# Side-chain swaps in a minibinder against a STAS domain protein

A helical phenylalanine, flanked by a leucine and an aspartate, marked the binding site on the target, a STAS domain-containing protein from Pasteurellaceae. All structures and changes in binding described here were computed, not measured.

Target sequence: MKPQKILQWGVQQNNESLFVKLSGELTRDTLLPLWKQRASFLSPKGNQHIYWDLKDLERVDSAGFTLLAELLNYYQKQTPNCLIHVPEVVKTLADLFDLTDWLNTFLVCDNKKCCQY

Starting binder, 67 residues: SNNSSSEEEKAYKIFIMLAKLLDLFIEWKKNGKDEDIKKKIEKLIDKLEKSDSEIARFIAKSIRRLL

This is the structural model for those sequences.
């Protein structure tokens, strides 16, 4: 039995933080449901900061990378958003496209809270 | 087409066009910097640098520097 290509996301939050975990494949074939549903779970309230956990992303293509970049860029204008875990596939794409310095700006959280790993 | 679904479709098309640019860039590097592939890349960069998407313009400019 071959697994289907799938993107899964989970959301946890408290008064200070909105945690978003992405798992599986982030690709042109899987990203549209996330894009369409983003407003239902990416609505930080009050002073919540967004924390992205990408540890369990197994595959990312160019389209998935561009969606991630759009989300990071969009939400940085509203509230701090930070990467907790960045898998090698994302780092490799960022390096290939000369975007590593830009991606690294999301590894720092408001001077007081470091993004882990 | 005056609902949020239409806006999402427009944004999706930009994501796919940007993904196509990045895929061609990868192919270009793998194929000895083929001039025909480079021409396709430059056409997409020109379109994306004129788009309303800030991130699309930013990434397209980065790829242009690497050509």
């Amino acid at each position: 039995m071959k697994p289907q290509k799938i993107l899964q996301w989970g959301v946890q939050q408290n008064n200070e933080s909105l945690f978003v975990k992405l798992s599986g494949e982030l690709t042109r074939d899987t990203l549209l449901p996330l894009w369409k549903q983003r407003a239902s779970f990416l609505s930080p309230k009050g002073n919540q900061h967004i924390y992205w956990d990408l540890k369990d992303l197994e595959r990312v293509d160019s389209a998935g990378f561009t969606l991630l970049a759009e989300l990071l860029n969009y939400y940085q204008k509203q509230t701090p958003n930070c990467l907790i875990h960045v898998p090698e596939v994302v780092k490799t794409l960022a390096d290939l496209f000369d975007l590593t310095d830009w991606l690294n700006t999301f590894l720092v959280c408001d001077n007081k809270k470091c993004c882990q790993y | 087409s005056n609902n949020s679904s239409s806006e999402e479709e427009k944004a999706y098309k930009i994501f796919i066009m940007l993904a196509k640019l990045l895929d061609l860039f990868i192919e270009w590097k793998k194929n000895g910097k083929d001039e025909d592939i480079k021409k396709k890349i430059e056409k997409l960069i020109d379109k994306l640098e004129k788009s309303d998407s800030e991130i699309a313009r930013f990434i397209a400019k980065s790829i242009r520097r690497l050509l």

The binder engaged the target through helices 1 and 3. Together they surrounded target Phe97, while helix 1 extended to target Trp35 and helix 3 to target Asn73 and Lys77. Every swap was made in the binder, on the best design so far.

## 1. Lysine 50 to alanine

Binder Lys50, in helix 2, had no lasting contact with the target. When it became alanine, predicted binding stayed flat, and the swap was not kept. Ala50 made no steady contact either, as expected for a position outside the interface.

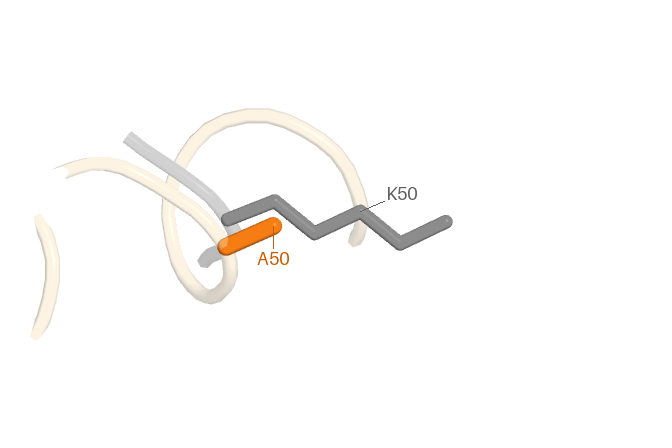
Lysine 50 to alanine, with the old side chain gray and the new one orange; target residues, blue in close-ups, are too distant to appear here. Throughout, dashed lines are the polar contacts of just the one model drawn; the text goes by what most predictions agree on, which may be fewer bonds.

## 2. Isoleucine 59 to valine

Binder Ile59, in helix 3, rested against target Leu99. Valine probably impaired binding in the model and was dropped. Val59 touched target Phe97 instead, while binder Ser62 and Leu66 lost their contacts with that residue and binder Ser53 gained a hydrogen bond to target Glu70. The shorter side chain may have let helix 3 settle less favorably.

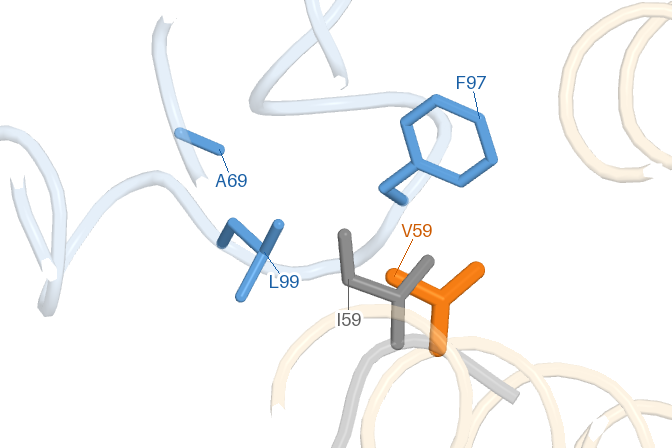
Isoleucine 59 to valine, with target Ala69, Phe97 and Leu99.

## 3. Aspartate 23 to alanine and serine 62 to lysine

Binder Asp23, in helix 1, formed a salt bridge with target Arg28 and a hydrogen bond with target Ser62. The binder's own Ser62, in helix 3, hydrogen-bonded to the backbone of target Phe97. Against the best design so far, this variant was predicted to be worse and was discarded. Ala23 held no contact, Lys62 lay against target Asp98, and three binder side chains came off target Phe97. Lost polar bonds could explain the decline, but neither swap was isolated.

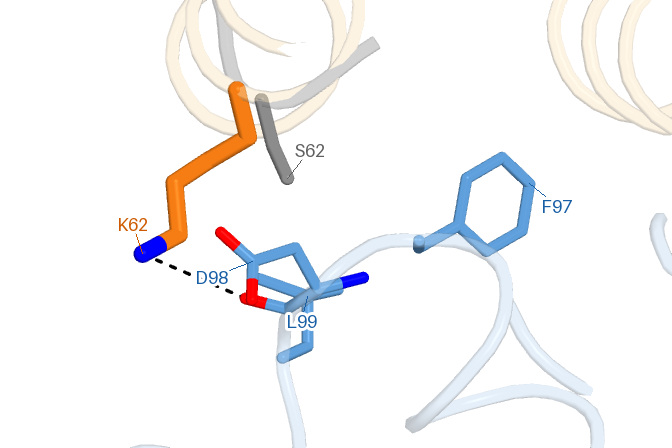
Binder serine 62 to lysine, with target Phe97, Asp98 and Leu99.

## 4. Aspartate 23 to alanine and isoleucine 26 to valine

Binder Asp23 bonded to target Arg28 and Ser62, and binder Ile26, one turn along, covered target Leu96 and Phe97. Relative to the best design so far, the pair seemed to disfavor the modelled complex and was not retained. Neither new residue held a contact, and binder Phe58 left target Trp102. Both replacements were plausibly too short to reach the old partners, and alanine also lacked the charge.

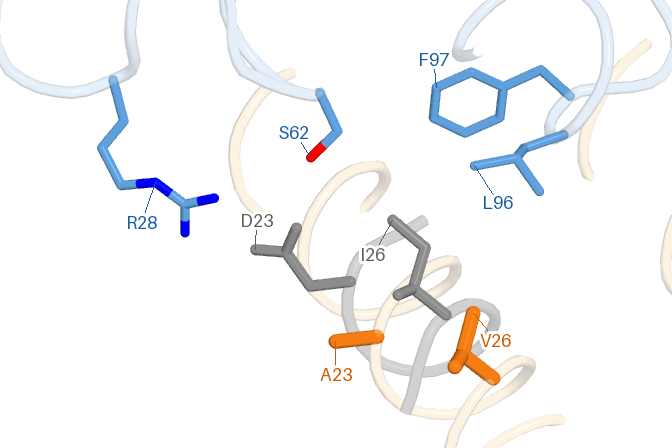
Isoleucine 26 to valine and aspartate 23 to alanine, with target Arg28, Ser62, Leu96 and Phe97.

## 5. Serine 62 to methionine and leucine 66 to methionine

In binder helix 3, Ser62 bonded to the backbone of target Phe97, and Leu66 touched target Phe97 and Asp98. The computed verdict on the two methionines was destabilizing, and they were set aside. Met66 kept both partners, whereas Met62 leaned on target Asp98. Losing the serine hydroxyl and its hydrogen bond was a plausible cost, as was adding two flexible side chains.

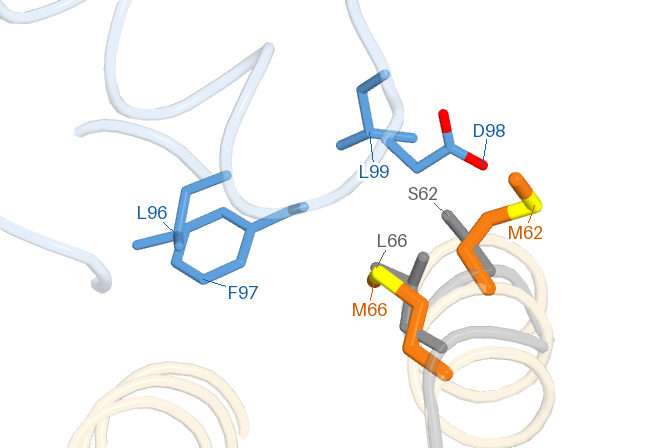
Leucine 66 to methionine and serine 62 to methionine, with target Leu96, Phe97, Asp98 and Leu99.

## 6. Tyrosine 12 to threonine and aspartate 23 to glutamine

In binder helix 1, Tyr12 lay on target Leu32, and Asp23 paired with target Arg28 and Ser62. When both swaps were applied, predicted binding fell sharply, and neither was kept. Thr12 and Gln23 found no steady partners, and packing on target Ala63 and Phe97 diminished. Neutral glutamine could not replace the salt bridge, and releasing two points at once may have loosened the helix.

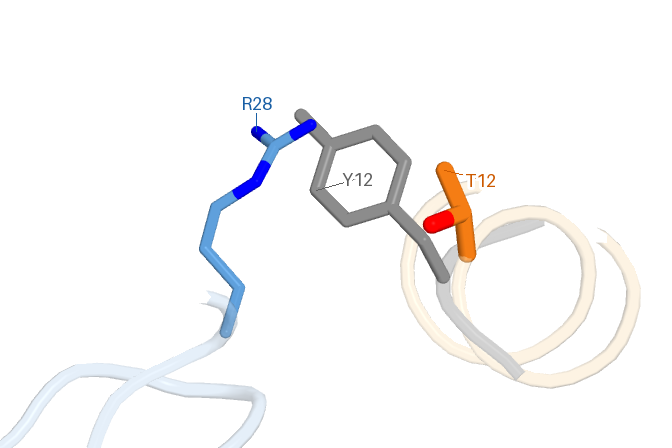
Tyrosine 12 to threonine, with target Arg28 and the old binder superimposed on the new pose.

## 7. Phenylalanine 15 to methionine and isoleucine 55 to tyrosine

Binder Phe15, in helix 1, touched target Trp35, Leu67 and Glu70. Binder Ile55, in helix 3, touched target Ala69, Glu70, Asn73 and Trp102. Together the swaps probably made no difference to modelled binding, and they were not adopted. Met15 exchanged target Glu70 for Thr66, while Tyr55 lost target Trp102 but hydrogen-bonded to the backbone of target Thr66. Gains and losses may have balanced.

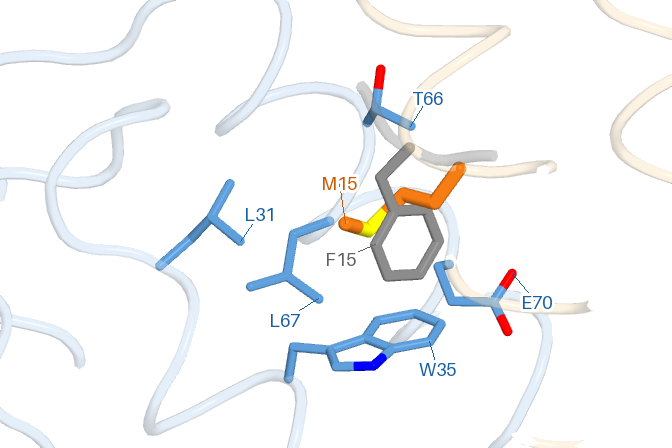
Phenylalanine 15 to methionine, with target Leu31, Trp35, Thr66, Leu67 and Glu70.

## 8. Arginine 65 to leucine

Binder Arg65, in helix 3, only grazed target Asp98. Compared with the best design so far, leucine was predicted to be worse and was dropped. Leu65 had no steady partner, and binder Phe25, Ile26 and Ser62 each lost a contact with target Leu96 or Phe97. Arginine may have offered a useful attraction to the aspartate, since opposite charges interact without close packing.

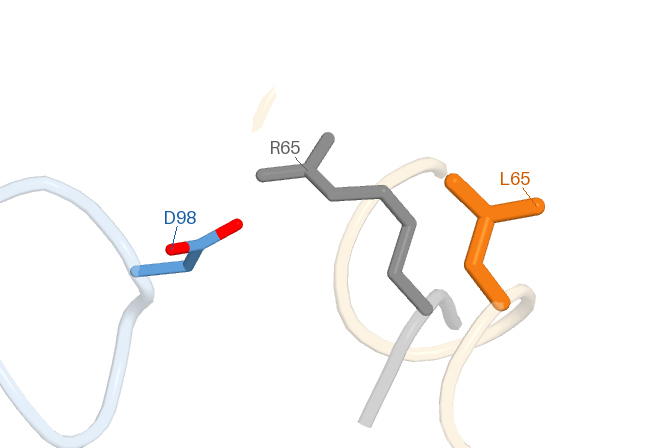
Arginine 65 to leucine, with target Asp98.

## 9. Isoleucine 26 to threonine

Binder Ile26 sat against target Leu96 and Phe97. Relative to the best design so far, threonine seemed to disfavor complex formation in the model and was not kept. Thr26 held neither contact, and binder Ser62 and Leu66 also disengaged from target Phe97. Valine had likewise lost contact here, suggesting that reach mattered as well as nonpolar character.

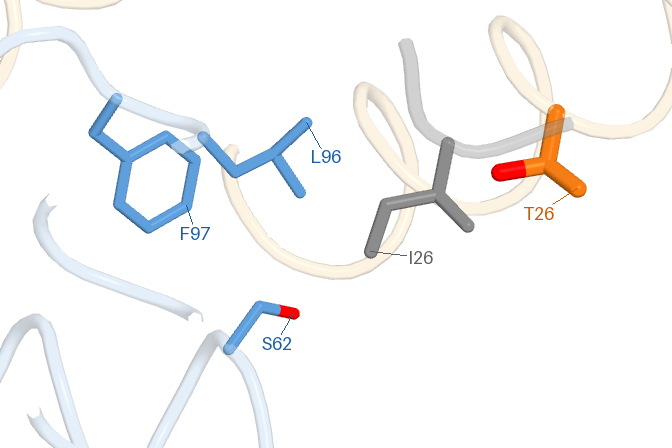
Isoleucine 26 to threonine, with target Ser62, Leu96 and Phe97.

## 10. Leucine 22 to asparagine

Binder Leu22, in helix 1, contacted target Ser62 and Phe97. The computed verdict on asparagine was neutral, so leucine stayed. Asn22 retained only target Ser62. Binder Asp23, Phe25 and Ile26 each lost a contact, while binder Ile16, Ser53 and Phe58 reached target Arg28, Glu70 and Asp98, respectively. These gains may have compensated, although the contacts did not clearly explain the tolerance.

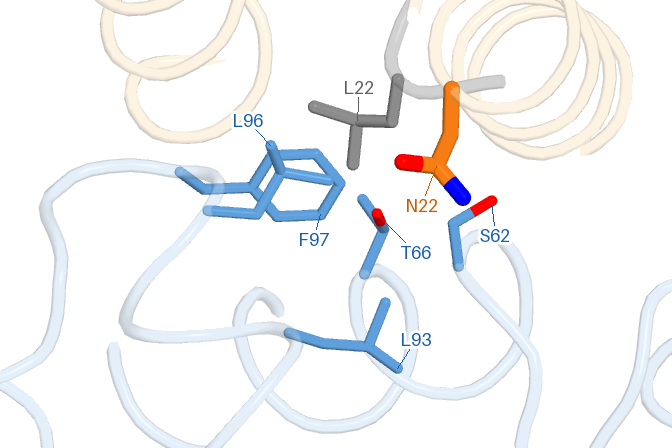
Leucine 22 to asparagine, with target Ser62, Thr66, Leu93, Leu96 and Phe97.

## 11. Isoleucine 55 to threonine and isoleucine 63 to valine

In binder helix 3, Ile55 lay among target Ala69, Glu70, Asn73 and Trp102, and Ile63 touched target Phe97. With both shortened, predicted binding stayed level, and the variant was not adopted. Thr55 lost target Trp102 but hydrogen-bonded to target Asn73, while Val63 fell out of contact. The partly polar surroundings of position 55 apparently accommodated a hydroxyl, as with tyrosine.

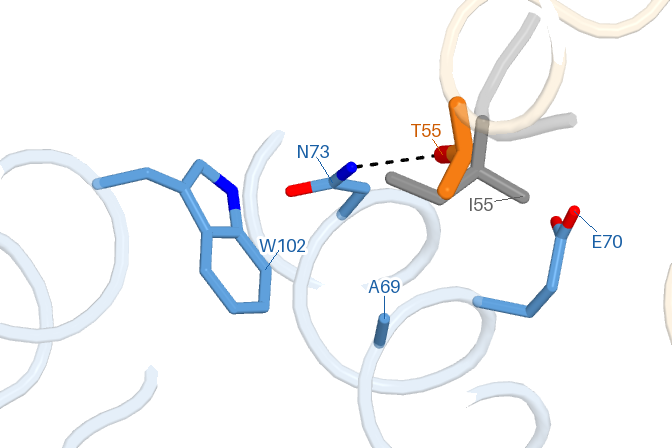
Isoleucine 55 to threonine, with target Ala69, Glu70, Asn73 and Trp102.

## 12. Tyrosine 12 to isoleucine and glutamate 54 to aspartate

Binder Tyr12 rested on target Leu32. Binder Glu54, in helix 3, formed a hydrogen bond with target Asn73 and a salt bridge with target Lys77. Against the best design so far, the variant was predicted to be better, and both swaps were carried forward. Asp54 preserved both bonds and Ile12 brushed target Trp35, which binder Glu8 now also touched; binder Leu22 left target Ser62. The shorter acid may have sacrificed less flexibility on binding, or isoleucine may have seated helix 1 better, but their effects could not be separated.

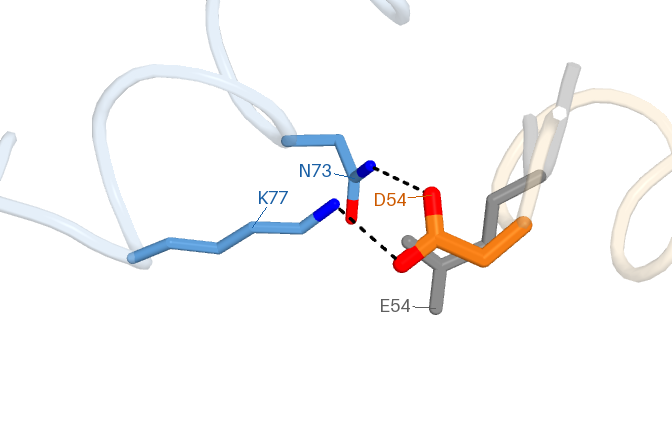
Glutamate 54 to aspartate, with target Asn73 and Lys77.

## 13. Alanine 11 to lysine

Binder Ala11, in helix 1, now made only glancing contact with target Trp35. Relative to the best design so far, lysine seemed to leave predicted complex formation unaffected and was not kept. Lys11 lay against the tryptophan but brought its positive charge near target Arg38, so repulsion may have cancelled the added packing.

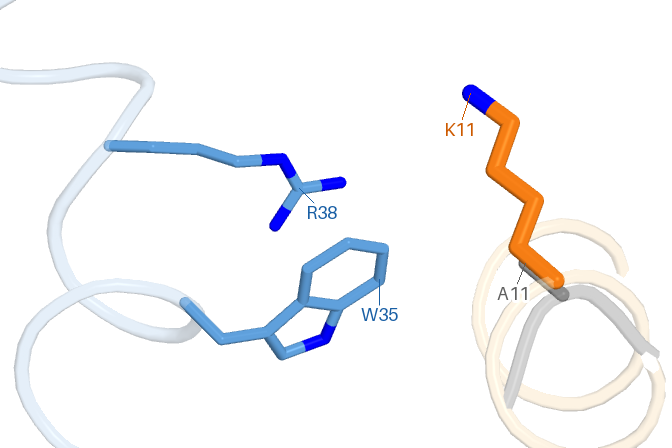
Alanine 11 to lysine, with target Trp35 and Arg38.

## 14. Phenylalanine 58 to tyrosine and leucine 66 to lysine

In binder helix 3, Phe58 covered target Leu99 and Trp102, and Leu66 covered target Phe97 and Asp98. The computed verdict was strongly destabilizing, and the pair was discarded. Tyr58 left target Trp102 and hydrogen-bonded to the backbone of target Asp98. Lys66 formed a salt bridge with that aspartate and bonded to the backbone of target Leu96. Binder positions 22, 25 and 66 all lost target Phe97, suggesting that the new polar bonds could not repay the lost hydrophobic packing.

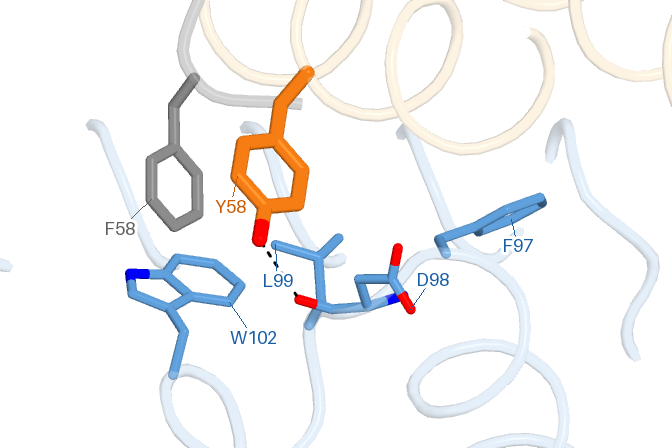
Phenylalanine 58 to tyrosine, with target Phe97, Asp98, Leu99 and Trp102.

## 15. Alanine 19 to valine

Binder Ala19, in helix 1, touched target Ala63. When it became valine, predicted binding went up, and the swap was carried forward. Val19 reached both target Ala63 and Thr66, binder Phe15 regained target Glu70, and binder Ile59 lost target Leu99. The added methyl groups likely filled spare room beside two small target side chains.

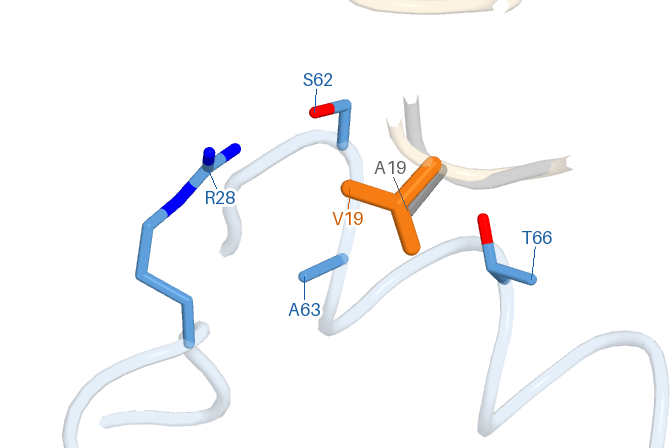
Alanine 19 to valine, with target Arg28, Ser62, Ala63 and Thr66.

## 16. Isoleucine 12 to glutamine

Binder Ile12 by now rested against target Trp35. Glutamine probably made no difference to computed binding, so isoleucine stayed. Gln12 lay on the same ring, its methylene groups presumably supplying comparable contact.

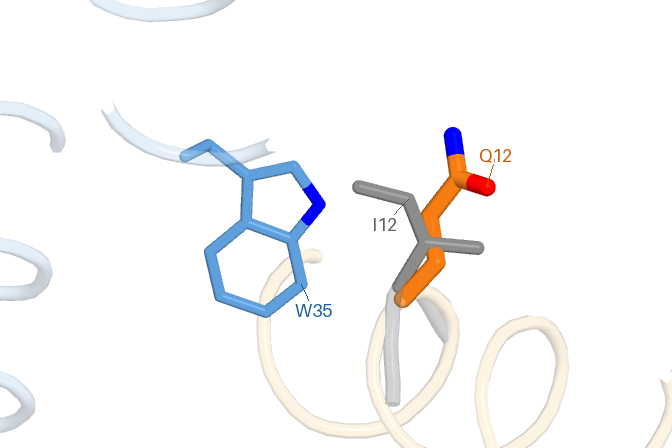
Isoleucine 12 to glutamine, with target Trp35.

## The resulting design and the target's preferences

The best design overall combined tyrosine 12 to isoleucine, alanine 19 to valine and glutamate 54 to aspartate. It was predicted to bind far better than the starting binder, and its interface was modelled with confidence.

Final sequence: SNNSSSEEEKAIKIFIMLVKLLDLFIEWKKNGKDEDIKKKIEKLIDKLEKSDSDIARFIAKSIRRLL

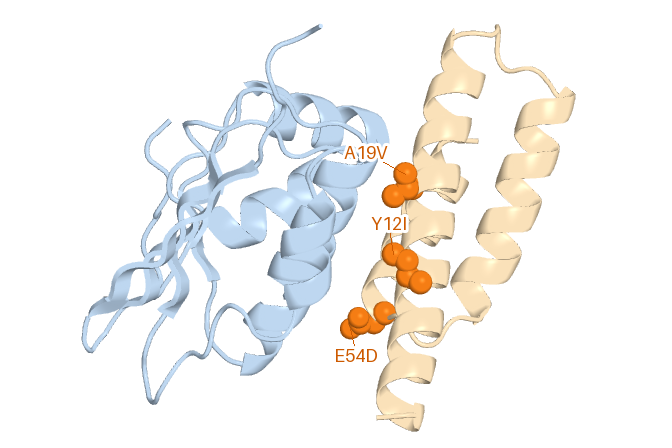
The whole final complex, with the target pale blue, the binder pale orange and the side chains that differ from the start as orange spheres.

The predictions favored a hydrophobic cover over target Leu96, Phe97, Leu99 and Trp102, supplied by binder Phe25, Ile26, Phe58 and Leu66, together with valine at position 19 against target Ala63 and Thr66. Around this core they favored matched polar groups: binder Asp23 facing target Arg28, an acid at 54 facing target Asn73 and Lys77, serine at 62 bonding to the target backbone, and arginine at 65 near target Asp98.

Binder positions 11, 12, 15, 22, 55 and 63 each tolerated an alternative, some only tested in pairs. The predictions argued against shortening binder Ile26 or Ile59 and against removing the charge at 65. On the evidence of paired swaps, they also disfavored replacing binder Asp23 or Ser62, and trading nonpolar packing at 58 and 66 for extra polar bonds.